# Side-chain swaps in an antibody Fv against a DUF4160 protein

The target is a bacterial DUF4160 domain-containing protein.

Target sequence: MKATLRYFSKNRIQGRYVVELSIHEVAESRKYPDGIKYGLICRDLGTGDYVLMDNHHPKGPHVHVNDTEFTYDYVSDDQLIEDFKMLVLKELGLKL

Starting Fv, numbered sequentially along each chain: VH: QVQLVQSGAEVKKPGSSVKVSCKASGGTFSNYAYNWVRQAPGQGLEWMGGISAYLDKANYAQKFQGRVTITADKSTSTAYMELSSLRSEDTAVYYCAREYKQVLRPTYGMGVWGQGTTVTVSS VL: QSVLTQPPSASGTPGQRVTISCSGSSSNIRPNSVNWYQQLPGTAPKLLIYDNNKRPSGVPDRFSGSKSGTSASLAISGLQSEDEADYYCAAREYKLPVMVFGGGIKLTVL

The predicted pose of the binder on its target:
């Protein structure tokens, strides 16, 4: 199975936040029915607070905001990134 | 334990608007998504739209785009659906439904349902 | 825009196993989770199955869901008179944050 990079960035912001976005196109399968494999994280190194969105097997799609966990239904890369940015702003106070 | 209580029945004239409320009790309102589903007499279920309370972000069925507004008020644990430019074919029972699991956006596994609100549109 | 098709009715006898079908397409059922709802006469719908084959707490294990390609099925084993109801499948549209219900199927218990 061949993975094609759609998007990757890794940044440190204000000397405090670590942000990593990874989105790959993969073959549609039972494990990846949307044909996408992603991992998005922002961590505040000062507080230890974080926002995580990923869909890696075996757990599949999930979102962590510190101690709170949600499920997530991928629709598009744009919506995925928008939702991540909204969570980071809401929970960490950082506008991406 | 979790319960959704909707506002009472409404009789409306064509061209007017209706706003139905859905108050959640028990559980954590803001960690869930809330959907609105209607059912005309003798007909099947029709999804209208839904909202992530956590993100305060709504999505709508194309059929209702421009006529429906779905909102959530975290301070009162209440979701709302407003449908404008009412026609006789909008006569239906309107249900609110909460997602079974904590979700950032609706995933359409609606595990908790309100009792329904009958809206009758007639002249 | 996409459509989930269910036969308008089905029947079974008490104690039997019945299978209720839902036909979709590559635009909905194949790539996305299927949910099933039961609606007893005069009541709100009730979630029976989510994520293709998972049961919410309180739903008996005689209800089971499955998905194959563009079709989904709800199986009810040990059929009981209280299972007489309308049954709806539902799925999200591929690549869109919208969903559709099937037209519903009236199950009669003879």
């Amino acid at each position: 199975m061949k993975a094609t990079l759609r998007y990757f960035s890794k940044n440190r912001i204000q000397g405090r936040y670590v942000v990593e976005l990874s989105i790959h196109e993969v073959a549609e399968s039972r494990k990846y029915p949307d044909g996408i494999k992603y991992g998005l994280i922002c961590r505040d190194l000062g507080t230890g607070d974080y926002v995580l969105m990923d869909n890696h097997h075996p757990k599949g799609p999930h979102v962590h905001v510190n101690d709170t966990e949600f499920t997530y239904d991928y629709v598009s890369d744009d919506q995925l990134i928008e939702d991540f940015k909204m969570l980071v702003l809401k929970e960490l106070g950082l506008k991406l | 334990q979790v319960q959704l209580v909707q506002s009472g029945a409404e009789v409306k004239k064509p061209g007017s608007s209706v706003k139905v409320s859905c108050k959640a009790s028990g559980g954590t309102f803001s960690n869930y998504a809330y959907n609105w589903v209607r059912q005309a007499p003798g007909q099947g279920l029709e999804w209208m739209g839904g909202i992530s309370a956590y993100l305060d972000k709504a999505n709508y069925a194309q059929k209702f785009q421009g006529r429906v507004t779905i909102t959530a008020d975290k301070s009162t644990s209440t979701a709302y659906m407003e449908l404008s430019s009412l026609r006789s074919e909008d006569t239906a029972v309107y249900y609110c439904a909460r997602e079974y699991k904590q979700v950032l956006r609706p995933t359409y596994g609606m595990g908790v349902w309100g009792q329904g609100t009958t809206v009758t549109v007639s002249s | 825009q996409s459509v989930l098709t269910q036969p308008p009715s089905a029947s079974g006898t008490p104690g039997q196993r019945v299978t209720i079908s839902c036909s979709g397409s590559s635009s909905n059922i194949r790539p996305n989770s299927v949910n099933w709802y039961q609606q007893l006469p005069g009541t709100a719908p009730k979630l029976l199955i989510y994520d293709n084959n998972k049961r919410p707490s309180g739903v008996p294990d005689r209800f089971s869901g499955s998905k194959s390609g563009t079709s989904a099925s709800l199986a009810i084993s040990g059929l009981q008179s209280e299972d007489e109801a309308d049954y709806y499948c539902a799925a999200r549209e591929y690549k869109l944050p919208v969903m559709v219900f099937g037209g519903g199927i009236k199950l009669t218990v003879l």

Nothing here is measured; every structure and every effect on binding is a model's prediction.

## Heavy-chain V103Y and light-chain P31R

Heavy-chain Val103 grazes target Phe70 and Thr71, and light-chain Pro31 grazes target Pro33. Would these swaps make the starting design, our template, worse at binding or better?

Prediction: Better. Heavy-chain Tyr103 rests against target Thr71, and light-chain Arg31 forms a salt bridge with target Glu28. Either could explain the gain. This mutant becomes the template.

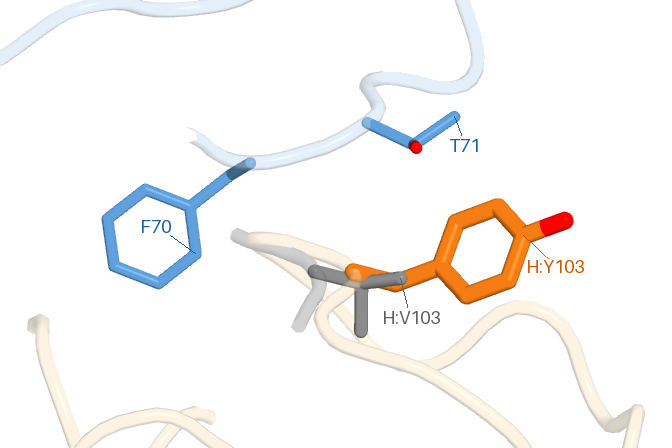
Heavy-chain V103Y by target Phe70 and Thr71, with the old side chain gray, the new one orange and target residues blue. The close-ups each come from a single predicted structure, whose polar contacts are dashed; the text counts only contacts that most of the models share.

## Heavy-chain L104R and light-chain R92S

Heavy-chain Leu104 nestles against target Phe70, Tyr72 and Leu87. Light-chain Arg92 pairs with target Asp73 and hydrogen-bonds to the target's Tyr74 backbone. Is this mutant a stronger binder or a weaker one?

Prediction: Far weaker. No reliable pose emerges. A charge in a hydrophobic patch and a lost salt bridge are both plausible causes.

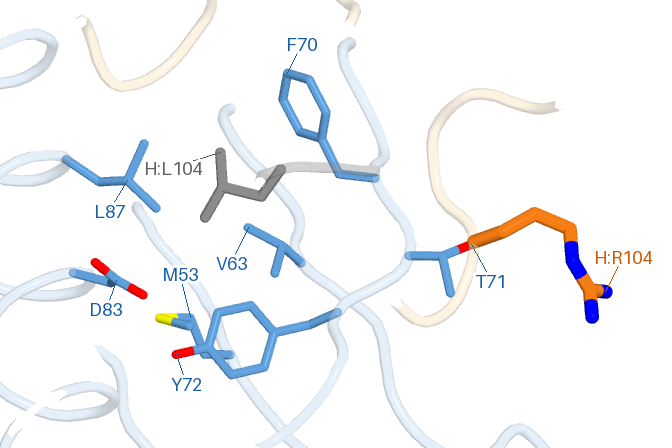
Heavy-chain L104R, laid onto the template's pose, near target Val63, Phe70, Tyr72 and Leu87.

## Heavy-chain N31R and Y54L

Heavy-chain Asn31 brushes target Thr68 and Phe70. Heavy-chain Tyr54 lies against target Phe70, Leu87, Lys90 and Glu91, hydrogen-bonding to the last. If the template acquires both swaps, which way does binding move?

Prediction: Sharply downward, most likely. The model cannot place this mutant with confidence. Leucine lacks tyrosine's ring and hydroxyl, which may matter, though the bulky arginine could also contribute.

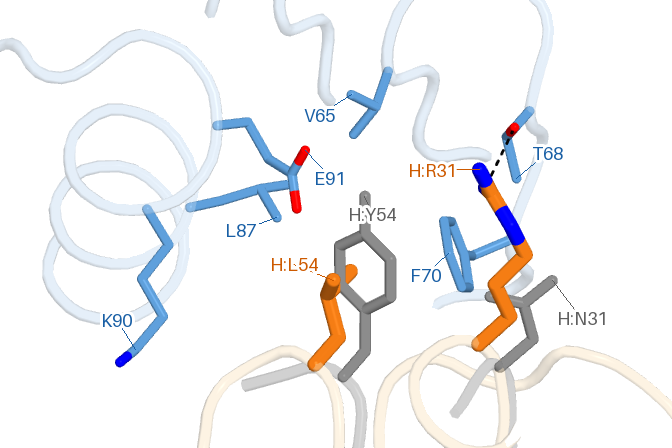
Heavy-chain Y54L and N31R near target Thr68, Phe70, Leu87 and Glu91.

## Heavy-chain Y103E and R105T

Heavy-chain Tyr103 contacts target Thr71, while heavy-chain Arg105 forms a salt bridge with Asp83 on the target's helix. Is it true that these swaps leave binding unaffected?

Prediction: No, binding drops steeply, and the pose is uncertain. Together the swaps make CDR-H3 more negative, probably a poor match for a surface bearing target Asp73 and Asp83.

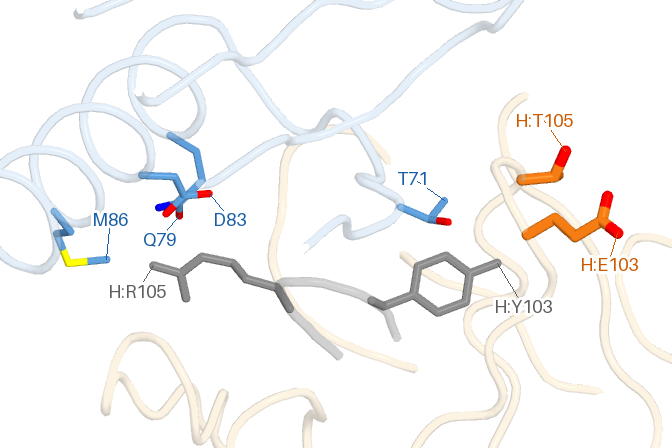
Heavy-chain R105T and Y103E, laid onto the template's pose, near target Thr71, Gln79 and Asp83.

## Heavy-chain Y103T and light-chain Y94S

Heavy-chain Tyr103 still leans on target Thr71, and light-chain Tyr94 has no lasting target contact. Suppose you could order this mutant: does it bind better or worse than the template?

Prediction: Better. Heavy-chain Thr103 hydrogen-bonds to both the backbone and side chain of target Thr71, while light-chain Ser94 finds no steady partner. A hydroxyl held near the backbone seems the likelier explanation, though the swaps are not separated. Both carry forward into the template.

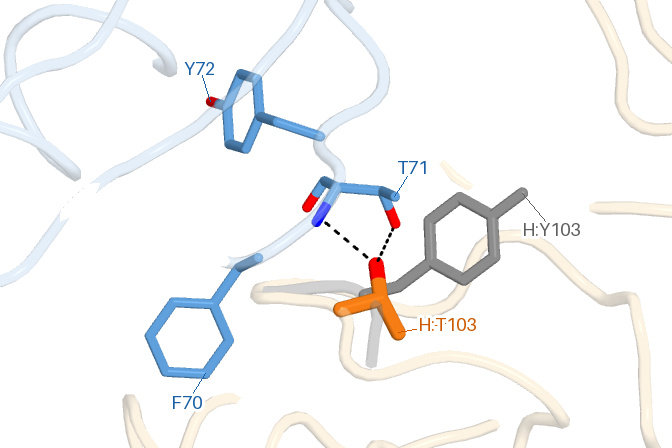
Heavy-chain Y103T beside target Phe70, Thr71 and Tyr72.

## Heavy-chain N31H and light-chain R92Q

Heavy-chain Asn31 now sits against target Phe70. Light-chain Arg92 holds target Asp73 by a salt bridge and the Tyr74 backbone by a hydrogen bond. Would these swaps make binding worse or better?

Prediction: Worse. Heavy-chain His31 keeps the contact with target Phe70, but light-chain Gln92 only skims target Asp73 and Val75. Shorter and neutral, glutamine probably cannot replace arginine at this acidic loop.

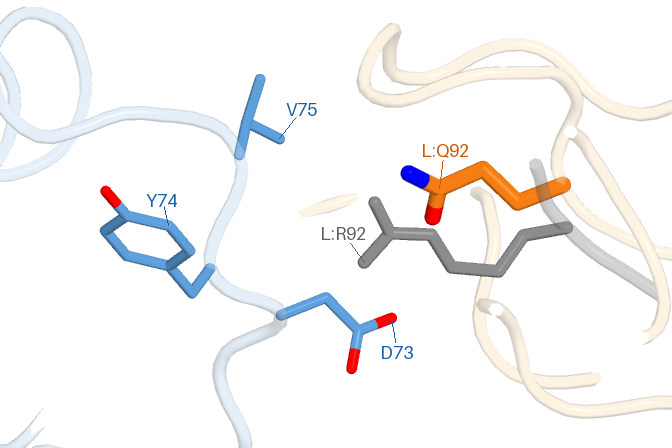
Light-chain R92Q beside target Asp73, Tyr74 and Val75.

## Heavy-chain R105S and light-chain R31P

Heavy-chain Arg105 lies along target Gln79 and forms a salt bridge with target Asp83. Light-chain Arg31 forms another with target Glu28. Which describes this mutant, stronger or weaker?

Prediction: Stronger. Heavy-chain Ser105 hydrogen-bonds to the backbone of target Asp73, and the restored light-chain Pro31 meets target Pro33. Heavy-chain Lys57 takes over the salt bridge to target Asp83, and heavy-chain Thr107 gains a hydrogen bond to target Asp73. A salt bridge can apparently be spared when neighbors compensate. This mutant becomes the template.

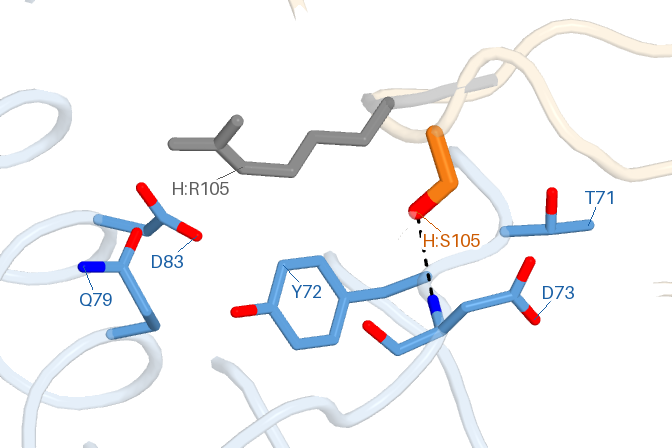
Heavy-chain R105S near target Asp73, Gln79 and Asp83.

## Heavy-chain L55Y and light-chain K95H

Heavy-chain Leu55 fits against the target's helix at Asp83, Met86 and Leu87. Light-chain Lys95 hydrogen-bonds to the backbone of target Asp34. With both swapped, where does binding go?

Prediction: Far downward, most likely. Heavy-chain Tyr55 bonds to the backbone of target Asp83 but leaves target Leu87, and heavy-chain Lys57 loses its salt bridge. Light-chain His95 hardly reaches target Asp34. Crowding at the helix, the lost light-chain bond, or both may be responsible.

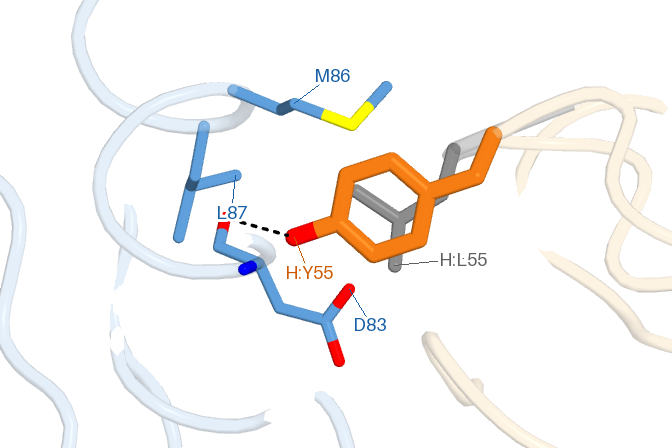
Heavy-chain L55Y beside target Asp83, Met86 and Leu87.

## Heavy-chain S105F and light-chain L96V

Heavy-chain Ser105 bonds to the backbone of target Asp73, and light-chain Leu96 just brushes target Val75. Is binding indifferent to these swaps?

Prediction: No, it falls sharply. Heavy-chain Phe105 presses on target Tyr72 and Asp83 but has no hydroxyl for the backbone bond. Light-chain Val96 sits much as leucine does, so suspicion falls mainly on the phenylalanine.

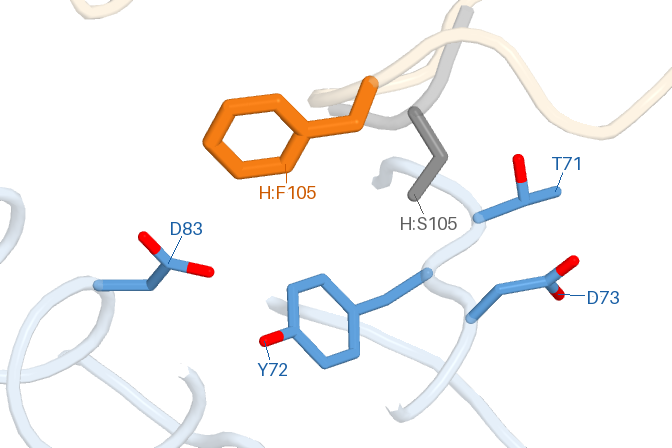
Heavy-chain S105F near target Tyr72, Asp73 and Asp83.

## Heavy-chain L55Y and S105E

Heavy-chain Leu55 covers target Asp83, Met86 and Leu87, while heavy-chain Ser105 holds target Asp73. If you ordered this mutant, should you expect better or worse binding?

Prediction: Much worse, with no trustworthy pose. Glutamate may be repelled by target Asp73 and Asp83. Tyrosine at heavy-chain position 55 again accompanies a large loss, though again it is not swapped in alone.

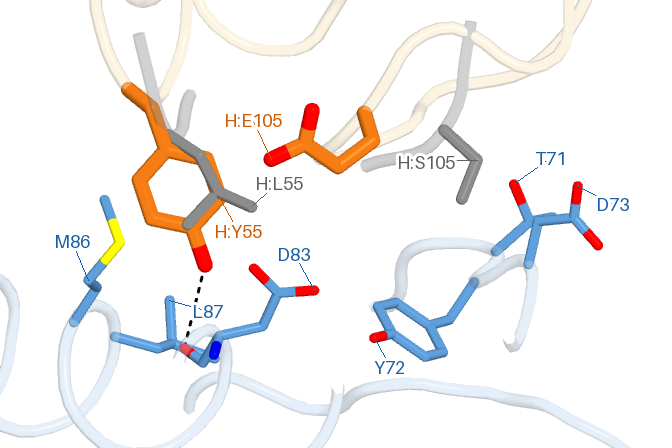
Heavy-chain L55Y and S105E near target Asp73, Asp83, Met86 and Leu87.

## Heavy-chain S105L and light-chain L96Q

In the template, heavy-chain Ser105 bonds to the backbone of target Asp73, and light-chain Leu96 grazes target Val75. Would leucine and glutamine here make binding worse or better?

Prediction: Worse. Heavy-chain Leu105 contacts target Tyr72 instead, while light-chain Gln96 stays at the margin. As with phenylalanine, hydrophobic contact seems not to repay the lost hydrogen bond.

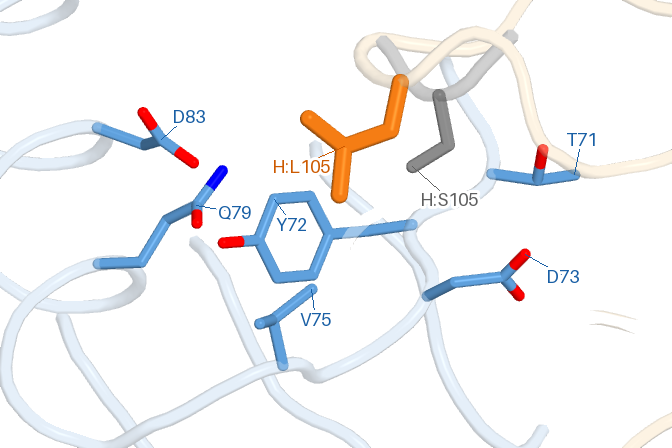
Heavy-chain S105L near target Tyr72, Asp73 and Asp83.

## Heavy-chain Q102E and light-chain P31Y

Heavy-chain Gln102 hydrogen-bonds to the backbone of target Glu69 and pairs backbone to backbone with target Thr71. Light-chain Pro31 rests on target Pro33. Is this mutant stronger than the template, or weaker?

Prediction: Far weaker. Heavy-chain Glu102 keeps only the backbone pairing, while light-chain Tyr31 spreads over target Glu28, Ser29, Arg30 and Pro33. Glutamate cannot donate glutamine's hydrogen bond and brings negative charge near target Glu69. That is a plausible cause, although the tyrosine may share the blame.

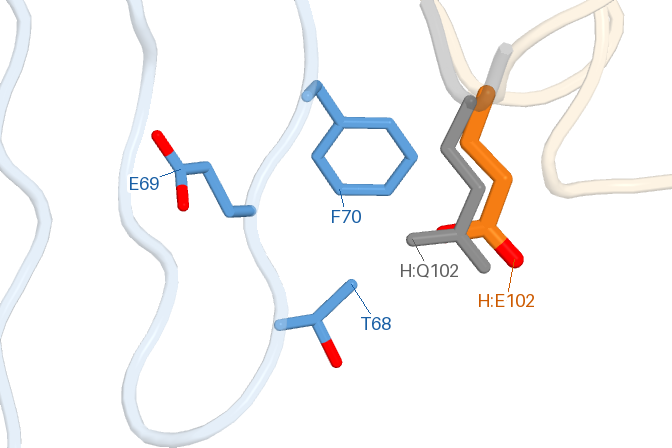
Heavy-chain Q102E beside target Thr68, Glu69 and Phe70.

## Heavy-chain T103S and L104D

Heavy-chain Thr103 hydrogen-bonds to target Thr71, and heavy-chain Leu104 sits among target Val63, Phe70 and Tyr72. If the template takes both swaps, which direction does binding move?

Prediction: Steeply downward, most likely. The pose shifts, leaving both new residues in only glancing contact around target Pro58. Aspartate is costly to bury, so it probably drives the loop off the hydrophobic patch. The serine's share is unknown.

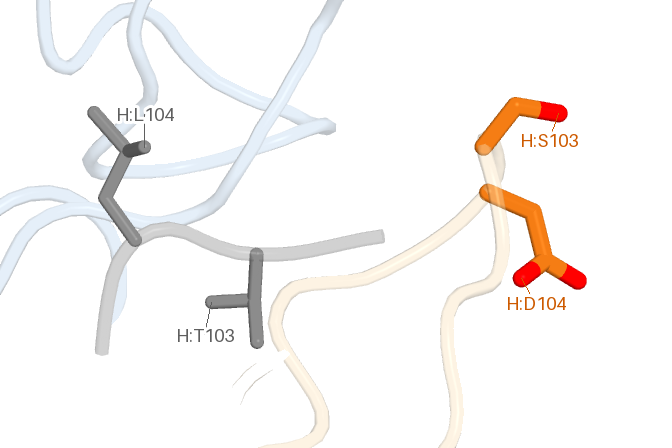
Heavy-chain L104D and T103S, with the template laid onto the mutant's pose and no target residue near enough to draw.

## Heavy-chain T103V and light-chain S94Y

Heavy-chain Thr103 bonds to the backbone and side chain of target Thr71, and light-chain Ser94 skims target Asp34. Is it true that restoring the starting residues leaves binding unchanged?

Prediction: No, it drops a long way. Heavy-chain Val103 touches target Thr71 without hydrogen-bonding, heavy-chain Ser105 lets go of target Asp73, and light-chain Tyr94 has no steady contact. Valine is nearly threonine's shape, which points to the missing hydroxyl, though an indirect effect of the tyrosine remains possible.

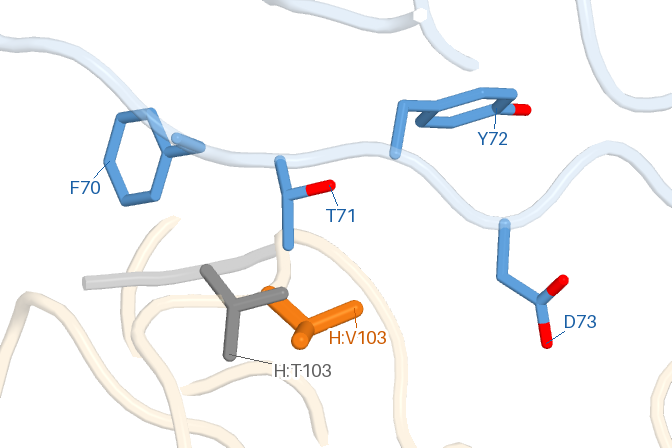
Heavy-chain T103V beside target Phe70, Thr71, Tyr72 and Asp73.

## Heavy-chain L104I and light-chain R92L

Heavy-chain Leu104 contacts target Val63, Phe70 and Tyr72. Light-chain Arg92 lies against target Asp73 and bonds to the target's Tyr74 backbone. Would ordering this mutant get you a better binder or a worse one?

Prediction: A worse one. Heavy-chain Ile104 keeps leucine's contacts and adds target Leu87, but light-chain Leu92 only brushes target Tyr74 and Val75. Losing arginine's polar contacts is the likelier cause.

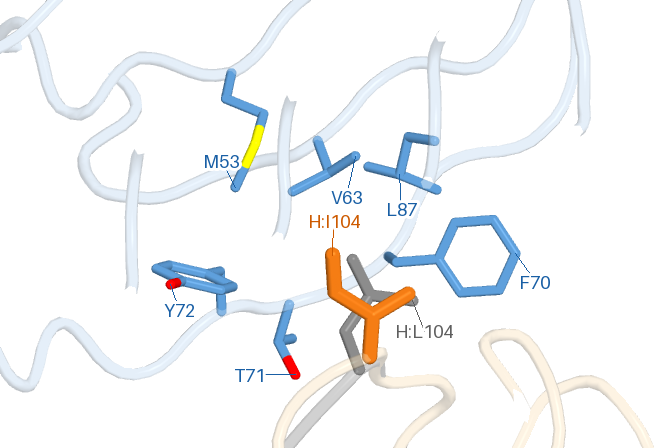
Heavy-chain L104I among target Val63, Phe70, Tyr72 and Leu87.

## What this target wants from a binder

The top-ranked design is the template formed by the heavy-chain R105S and light-chain R31P mutant. It differs from the start by heavy-chain V103T and R105S and light-chain Y94S, and is predicted to bind far better, with a confidently modelled interface.

Its sequence: VH: QVQLVQSGAEVKKPGSSVKVSCKASGGTFSNYAYNWVRQAPGQGLEWMGGISAYLDKANYAQKFQGRVTITADKSTSTAYMELSSLRSEDTAVYYCAREYKQTLSPTYGMGVWGQGTTVTVSS VL: QSVLTQPPSASGTPGQRVTISCSGSSSNIRPNSVNWYQQLPGTAPKLLIYDNNKRPSGVPDRFSGSKSGTSASLAISGLQSEDEADYYCAARESKLPVMVFGGGIKLTVL

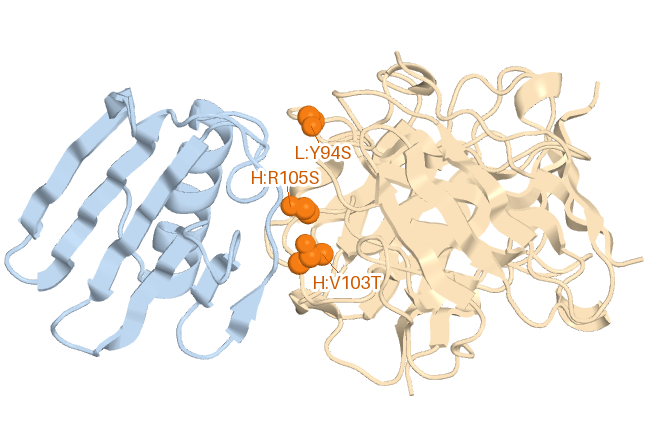
The whole final complex, target pale blue and binder pale orange, with side chains that differ from the start as orange spheres.

Because the swaps come in pairs, preferences at single positions are inferences. The predictions favor a CDR-H3 that offers neutral hydrogen-bond donors to the target's backbone: heavy-chain Gln102, Thr103 and Ser105 meet target Glu69, Thr71 and Asp73, respectively. Among them, heavy-chain position 104 calls for a hydrophobic side chain such as leucine, facing target Val63, Phe70 and Tyr72.

At the target's helix, the predictions favor keeping aromatic heavy-chain Tyr54, aliphatic Leu55 and positive Lys57. In the light chain, long basic side chains at positions 92 and 95 suit the loops around target Asp73 and Asp34.

They disfavor acidic residues at heavy-chain positions 102 to 105, either charge at 104, bulk at 105, tyrosine at 55, and the loss of light-chain Arg92. On this target, added bulk is generally predicted to be a poor trade for a well-placed hydrogen bond.